The target is chorismate mutase from Burkholderiaceae.

Target sequence: MPSPNEIHDNLDDRDRKLLADALGALLRERSCALQIASDVAAVKGERGPTVTDFGLPDILRLSRMLSQSEERVLDQSSSNFRADVPI

Starting binder: SSSDEEFDEFVMENFKVLARMYKDKLEELVELAKKGGGSEQAIRILEAMNKKFRELAEVFRSAPVSEEVKEEIRRYEEEFSRLIEEAIERLRG

Co-folded model of the target and the binder:
Amino acid sequence: MPSPNEIHDNLDDRDRKLLADALGALLRERSCALQIASDVAAVKGERGPTVTDFGLPDILRLSRMLSQSEERVLDQSSSNFRADVPI
Amino acid sequence: SSSDEEFDEFVMENFKVLARMYKDKLEELVELAKKGGGSEQAIRILEAMNKKFRELAEVFRSAPVSEEVKEEIRRYEEEFSRLIEEAIERLRG
């Protein structure tokens, strides 16, 4: 029984790839921002921000959840049809 | 599982991009320090950069990825640390 009110239950493969790409872009952008902030702090002789301050573990956690959501959708498709929907 | 492989690829692909960015920044900093001096400041930044890269690598390794991905990330971490140490030695010498 799918959960029709969950946003990821209604995503097709194209939308899931777009969201995964967005999380990857955010991960890279936040890591770049962290590098810059750390460089600035080092120039000033100050303690720099942490990876957690920039949400990197949270982004990775969300990305894993998105991957698991895709597997649940594929499992539902497999229960009705053979896997690899684009056959 | 396909979800596990997909997440492995996501983590590794993004980590490699970030490792490239750190390596490029390392090369840029060394080049600037050689041209303009300021080796002491450059060394401080290099040390901070290495520390941050190790923290980044730990976050990625702590994700639920395969041992193969964890080992590959460790190889990047070790290589980057060697490059940082070499750069610092060149700036001190």
């Amino acid at each position: 029984m799918p959960s029709p009110n969950e946003i990821h239950d209604n995503l097709d493969d194209r939308d899931r790839k777009l969201l995964a790409d967005a999380l990857g872009a955010l991960l890279r952008e936040r890591s770049c921002a962290l590098q810059i902030a750390s460089d600035v702090a080092a120039v000033k002789g100050e303690r720099g921000p942490t990876v957690t301050d920039f949400g990197l573990p949270d982004i990775l956690r969300l990305s894993r959840m998105l991957s698991q959501s895709e597997e649940r959708v594929l499992d539902q498709s497999s229960s009705n049809f053979r896997a690899d929907v684009p056959i | 599982s396909s979800s596990d492989e997909e997440f492995d690829e996501f983590v590794m692909e993004n980590f490699k991009v970030l490792a490239r960015m750190y390596k490029d920044k390392l090369e840029e900093l060394v080049e600037l320090a050689k041209k303009g001096g300021g080796s002491e400041q450059a060394i401080r930044i290099l040390e901070a950069m290495n520390k941050k890269f190790r923290e980044l690598a730990e976050v990625f390794r702590s994700a639920p990825v395969s041992e193969e991905v964890k080992e590959e990330i460790r190889r990047y971490e070790e290589e980057f640390s060697r490059l940082i140490e070499e750069a610092i030695e060149r700036l001190r010498g």

All structures here are computed, and every effect on binding is an estimate from those models that has not been tested experimentally.

The first step takes the starting binder as its parent, the best design so far. Mutating its phenylalanine 10 to serine and methionine 49 to alanine is predicted to loosen its grip considerably. Phe10, on the first helix, lies against the target's Leu23, Gly24 and Ser63, while Met49, on the second, only grazes target Asp39. The variant cannot be placed reliably on the target. Losing the ring is the likelier cause, though the two mutations are not separated here.

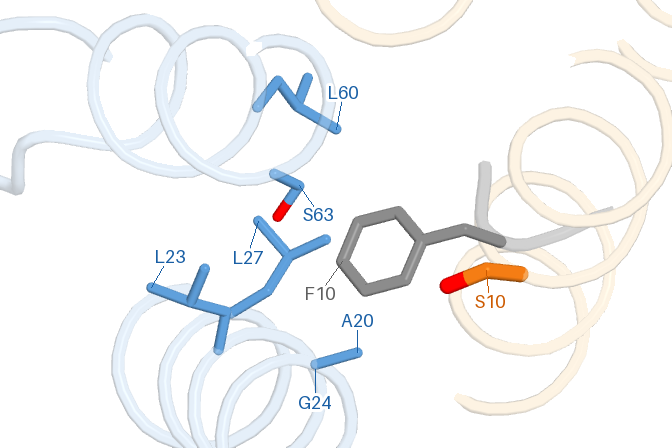
Phenylalanine 10 to serine near target Leu23, Gly24 and Ser63, with the old side chain in gray, the new one in orange and target residues in blue. Here and below, any dashes link polar atoms that lie close in one sampled model; the description keeps to bonds found in a majority of the models.

With lysine 25 to glutamate and arginine 44 to serine, predicted binding worsens. Lys25, on the first helix, rests on target Gln35. Glutamate hydrogen bonds to that glutamine but brings a negative charge close to target Asp39, a repulsion that may outweigh the bond. On the second helix, Ser44 gives up the arginine's marginal contact with target Ala42 and Val43. The parent stays.

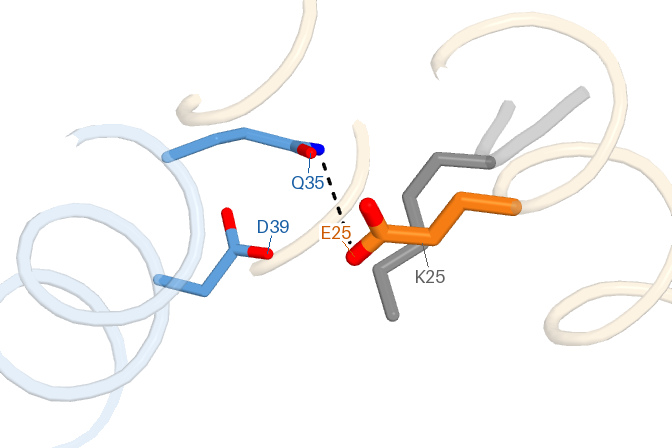
Lysine 25 to glutamate, with target Gln35 and Asp39.

For leucine 18 to lysine, the prediction is that binding deteriorates sharply. Leu18 sits midway along the first helix, packed against the target's Arg28 and Ser31, and with lysine there the model finds no convincing binding mode. A positive charge is probably hard to accommodate in a packed site next to an arginine, so leucine remains.

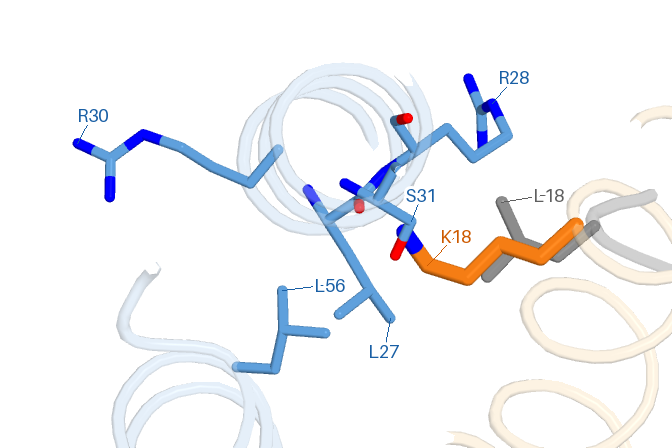
Leucine 18 to lysine, laid onto the parent's pose, with target Leu27, Arg28 and Ser31.

Modeling glutamate 6 to arginine together with lysine 52 to threonine suggests better binding. Glu6, early in the first helix, sits uncomfortably near target Glu70, whereas arginine packs against that residue and forms a salt bridge with it. On the second helix, Lys52 lies on target Leu34 and Ser38 and hydrogen bonds to the backbone of Pro49. Threonine keeps the Leu34 contact and bonds to Ser38 instead. Either change could account for the gain, and both pass into the new parent.

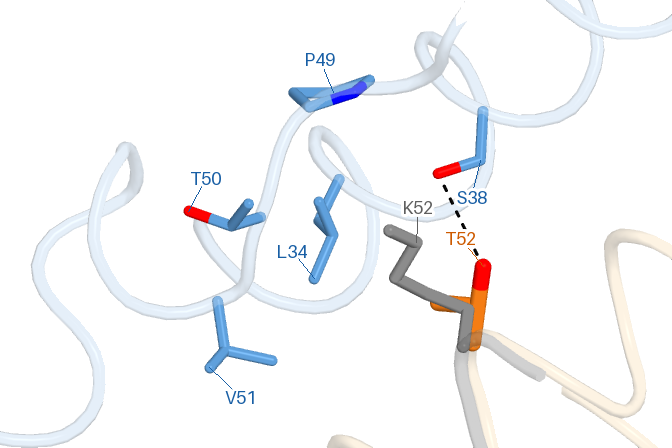
Lysine 52 to threonine, with target Leu34, Ser38 and Pro49.

If we change valine 59 to tyrosine and proline 64 to aspartate, predicted affinity falls steeply. Val59, on the second helix, fits against a hydrophobic patch made by the target's Val51, Leu56 and Pro57. Tyrosine hydrogen bonds to target Thr52 but loses target Leu56. In the following loop, Asp64 keeps the proline's contact with target Arg64 and adds a salt bridge. These contacts hardly explain so large a drop. The ring may be too bulky, or the loop may need proline's rigidity, and neither mutation is kept.

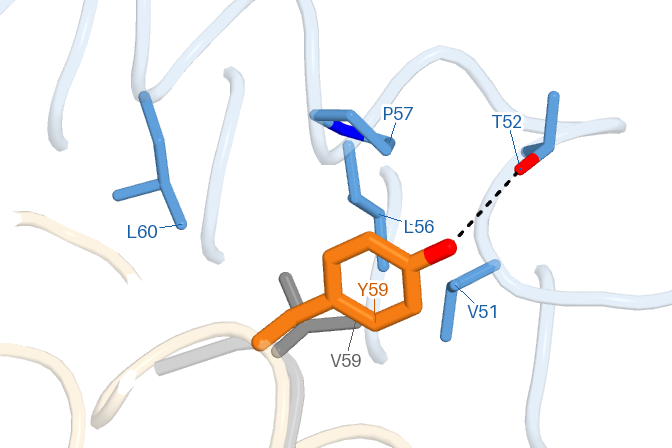
Valine 59 to tyrosine, with target Val51, Thr52, Leu56 and Pro57.

The computed effect of aspartate 4 to glutamate and threonine 52 to lysine is a reduction in binding. Asp4, near the start of the first helix, forms a salt bridge with target Arg64, which the longer glutamate only brushes despite having the same charge. Lys52 recovers its old contacts, including the bond to the target's Pro49 backbone, in place of threonine's bond to Ser38. The paired mutation leaves the value of threonine itself unsettled, and the parent retains Asp4 and Thr52.

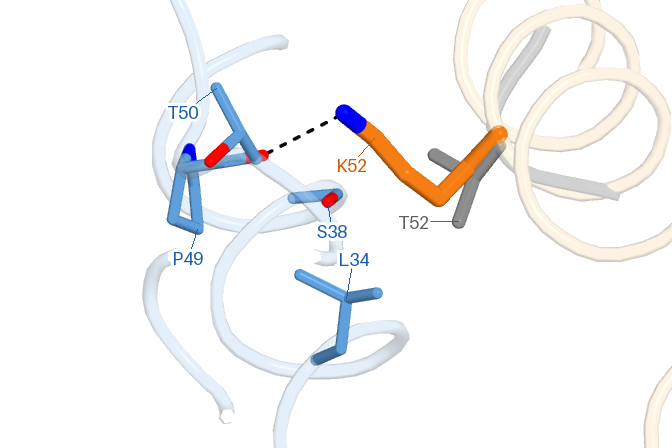
Threonine 52 to lysine, with target Leu34, Ser38 and Pro49.

Grafting lysine 25 to glutamate and valine 59 to lysine onto the parent is expected to weaken its hold greatly. In this parent Lys25 forms a salt bridge with target Asp39, and Val59 still covers the target's Val51, Leu56 and Pro57. The variant has no dependable docked position. Reversing one partner of an ion pair and putting a charge on a hydrophobic patch could each do harm, and both mutations are dropped.

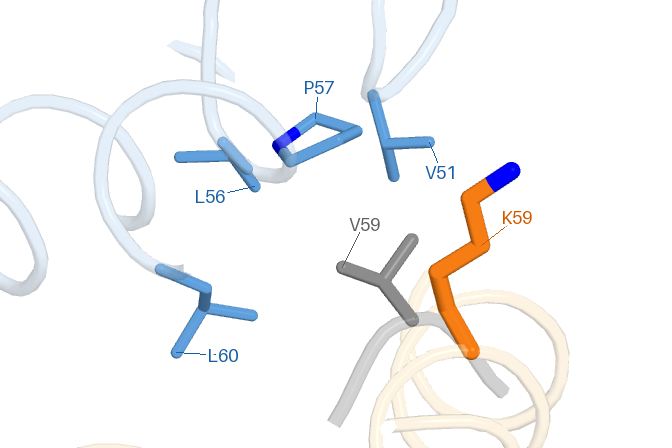
Valine 59 to lysine, laid onto the parent's pose, with target Val51, Leu56 and Pro57.

Binding with phenylalanine 60 to alanine is predicted to worsen. The ring, late in the second helix, packs on target Leu27, while alanine only just reaches target Leu60. The interface shifts in response. Binder Phe10 picks up target Leu60 and binder Leu56 picks up target Val51, but the binder's Arg6, Leu18 and Val59 lose packing against target Glu70, Arg28 and Leu56, respectively. The ring seems to help seat its neighbors, and it stays.

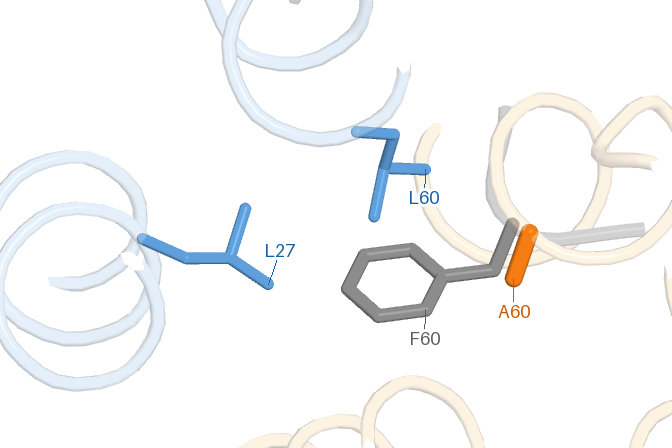
Phenylalanine 60 to alanine, with target Leu27 and Leu60.

The takeaway for phenylalanine 10 to histidine is that modeled binding deteriorates. In the parent, Phe10 spreads across the target's Leu23, Gly24, Leu27 and Ser63. Histidine trades that packing for a hydrogen bond to Ser63, and binder Arg6 stops packing on target Glu70. A smaller, polar ring appears to be a poor substitute on this largely nonpolar surface, so the parent is unchanged.

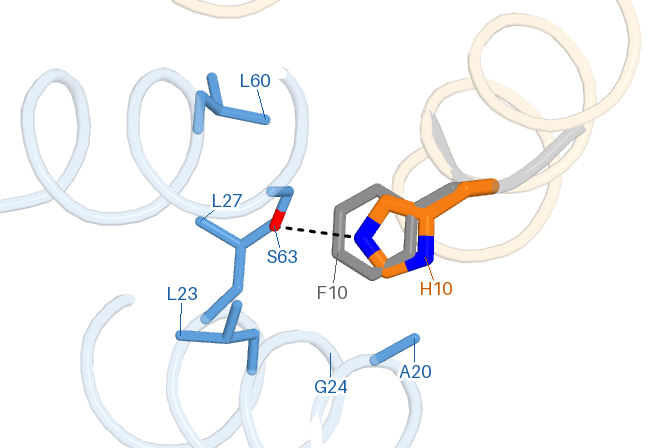
Phenylalanine 10 to histidine, with target Leu23, Gly24, Leu27 and Ser63.

Modeling phenylalanine 7 to leucine with tyrosine 22 to phenylalanine, both on the first helix, points to poorer binding. Phe7 lies across target Ser63 and Arg64, but leucine holds only Arg64. Phe22 rests on target Gln35 as the tyrosine does. Elsewhere, binder Thr52 gains contact with Gln35, and binder Asp4 loses its salt bridge to Arg64. The losses cluster around position 7, which makes it the likelier source, though both mutations are set aside.

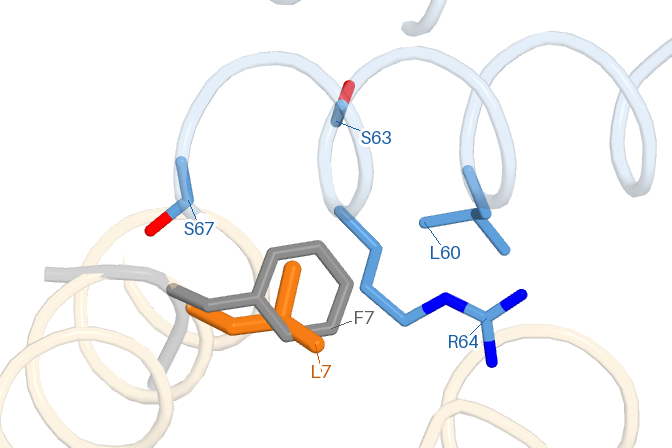
Phenylalanine 7 to leucine, with target Ser63 and Arg64.

With phenylalanine 7 to tryptophan and lysine 25 to glutamate, affinity will probably decrease. Tryptophan keeps the target's Ser63 and Arg64 and extends to its Leu60. However, binder Phe10 comes off target Leu23 and Leu27, and binder Arg6 no longer packs on target Glu70, as though the larger ring displaces its neighbors. Glu25 rests on target Gln35 without lysine's salt bridge to Asp39. Either mutation could be responsible, and the parent stands.

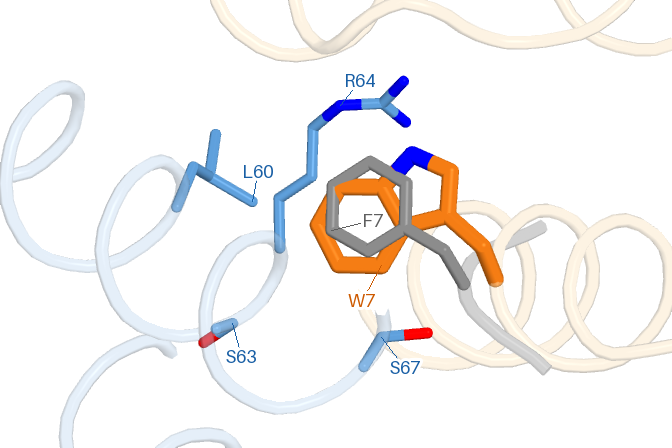
Phenylalanine 7 to tryptophan, with target Leu60, Ser63 and Arg64.

Judged against the parent, the predicted effect of leucine 18 to phenylalanine and arginine 44 to methionine is a large reduction in binding. Phe18 keeps the leucine's contacts with target Arg28 and Ser31 and adds Leu27. Met44 skims target Ala42 and Val43 just as arginine does. Nothing in these contacts accounts for the loss, although the ring might crowd the center of the interface. Neither mutation goes forward.

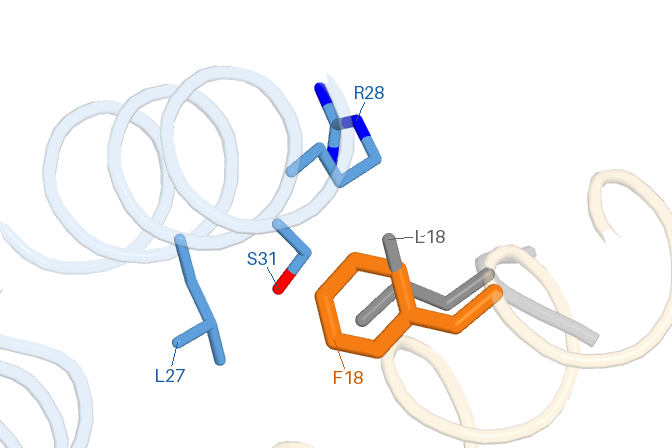
Leucine 18 to phenylalanine, with target Leu27, Arg28 and Ser31.

Introducing lysine 25 to leucine alone is predicted to loosen the binder's grip markedly. Leucine cannot replace the salt bridge to target Asp39, and the model no longer settles on a clear complex. Together with the glutamate variants, this suggests that the polar surface around target Gln35 and Asp39 prefers a long, positively charged partner. Lys25 is retained.

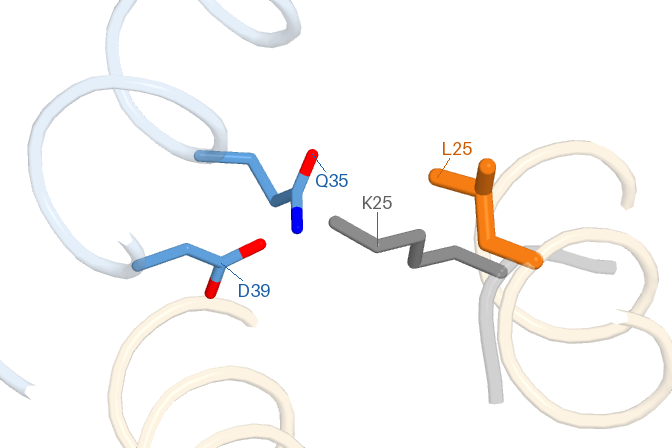
Lysine 25 to leucine, with target Gln35 and Asp39.

Computed binding with phenylalanine 10 to leucine becomes much worse. The parent's ring covers target Leu23, Gly24, Leu27 and Ser63, and with leucine no trustworthy arrangement of the two proteins emerges. Hydrophobicity alone is apparently insufficient. Having no side chain, target Gly24 leaves a shallow space that probably suits a broad, flat ring, and the parent keeps its phenylalanine.

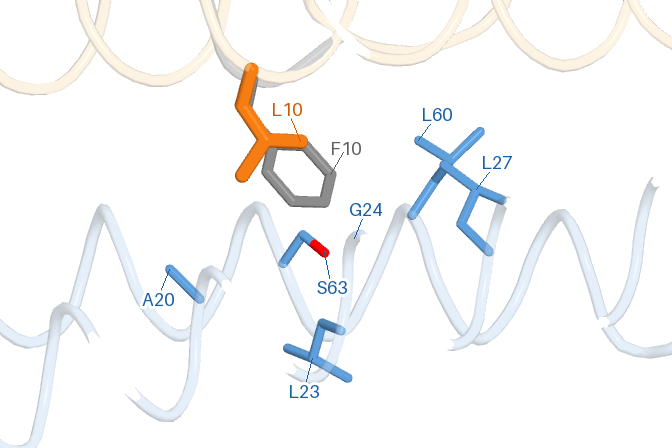
Phenylalanine 10 to leucine, with target Leu23, Gly24, Leu27 and Ser63.

For phenylalanine 7 to tyrosine and asparagine 14 to alanine, the forecast is that binding deteriorates severely. Phe7 packs on target Ser63 and Arg64, while Asn14, two turns along the helix, touches target Leu27 and hydrogen bonds to Arg28. The variant's position on the target is uncertain. Alanine cannot make that bond, and the tyrosine hydroxyl may lack room, but we cannot tell which matters more. Both are discarded.

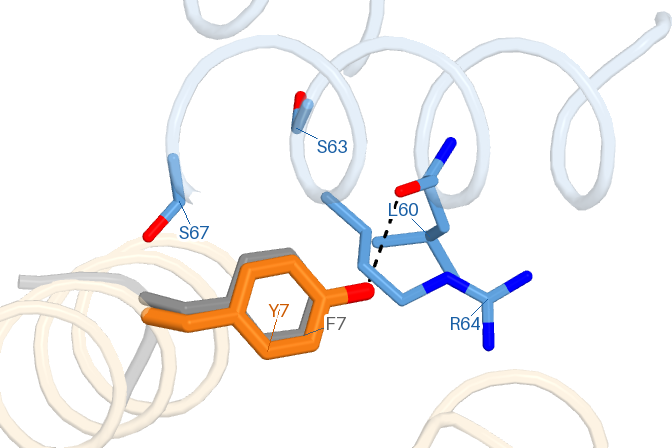
Phenylalanine 7 to tyrosine, with target Leu60, Ser63 and Arg64.

Evaluating leucine 56 to arginine suggests far poorer binding. The binder's Leu56, on the second helix, packs on target Ser31, with the target's Leu34 and its own Leu56 nearby. Arginine leaves the binder without a well-defined place to dock, plausibly because a long, charged side chain is costly to bury among leucines. The parent carries on as it is.

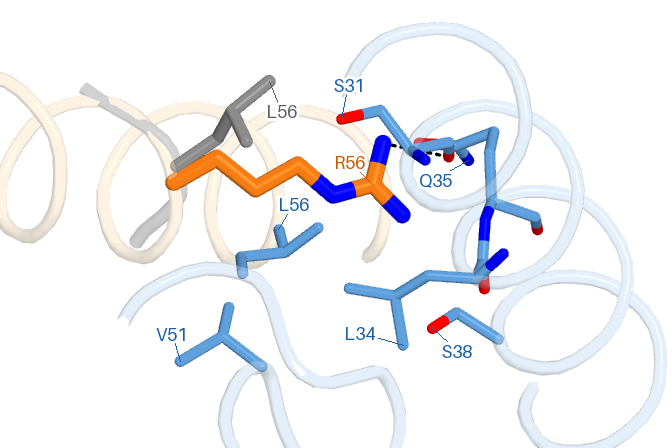
Leucine 56 to arginine, with target Ser31, Leu34, Val51 and Leu56.

If leucine 56 is changed to isoleucine, predicted affinity increases. Isoleucine preserves the contact with target Ser31 and also packs against the target's Leu34 and Leu56. The two side chains are isomers, so the gain most likely comes from shape, with branching nearer the backbone placing hydrophobic atoms where the target can meet them. This variant becomes the parent.

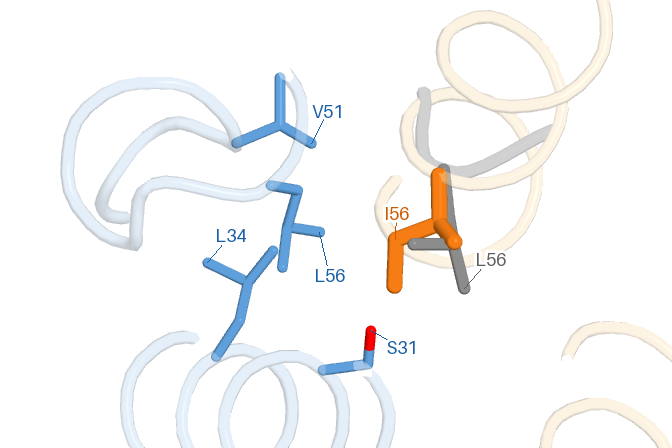
Leucine 56 to isoleucine, with target Ser31, Leu34 and Leu56.

The modeled effect of phenylalanine 7 to tryptophan with phenylalanine 10 to leucine is a steep reduction in binding. Trp7 packs on the same target residues as Phe7, Ser63 and Arg64. Leu10 makes no lasting contact where the ring covers target Leu23, Gly24 and Ser63. This agrees with the earlier result for Leu10 alone, and a larger neighbor does not appear to compensate. Both phenylalanines stay.

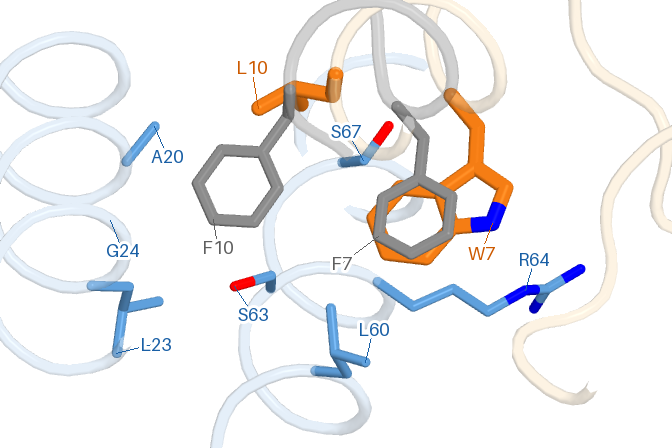
Phenylalanine 7 to tryptophan and phenylalanine 10 to leucine, with target Leu23, Gly24, Ser63 and Arg64.

Grafting valine 17 to isoleucine and tyrosine 22 to tryptophan onto the parent is predicted to improve its grip. Both positions on the first helix keep their partners, with Ile17 against target Arg28 and Trp22 against target Gln35, and binder Lys25 gains a hydrogen bond to Gln35. The larger side chains may cover the same surfaces more fully, though their contributions cannot be separated. Both are carried forward.

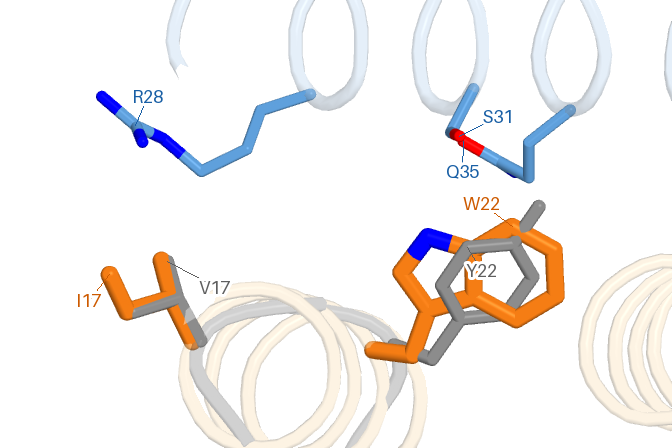
Valine 17 to isoleucine and tyrosine 22 to tryptophan, with target Arg28, Ser31 and Gln35.

That variant is the best design overall, with a confidently modeled interface and much better predicted binding than the start. It differs from the starting binder by Arg6, Ile17, Trp22, Thr52 and Ile56.

Final binder: SSSDERFDEFVMENFKILARMWKDKLEELVELAKKGGGSEQAIRILEAMNKTFREIAEVFRSAPVSEEVKEEIRRYEEEFSRLIEEAIERLRG

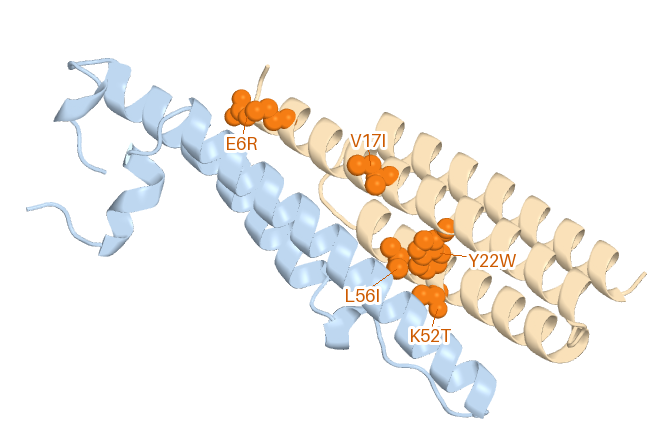
The final complex, with the target in pale blue, the binder in pale orange and side chains that differ from the start as orange spheres.

The predictions favor a binder whose two helices present closely fitted hydrophobic side chains. The clearest preferences, each tested by a single mutation, are Phe10 over target Leu23, Gly24 and Leu27, Leu18 against target Arg28 and Ser31, Ile56 among target Ser31, Leu34 and Leu56, and Phe60 on target Leu27 and Leu60. Lys25, facing target Gln35 and Asp39, is the polar residue with comparable support.

Paired mutations argue more tentatively for Phe7 on target Ser63 and Arg64, a compact Val59 on the target's Val51, Leu56 and Pro57, Ile17 on target Arg28, and Trp22 on target Gln35. They also favor matched polar partners: Asp4 for target Arg64, Arg6 for target Glu70, Asn14 for target Arg28, and Thr52 for target Ser38.

The models disfavor positive charges at binder positions 18, 56 and probably 59, smaller side chains at 10 and 60, and acidic or aliphatic replacements for Lys25. Extra bulk at 7, 18 and 59 appears only in variants predicted to bind worse, so a new contact there is no assurance of a better fit.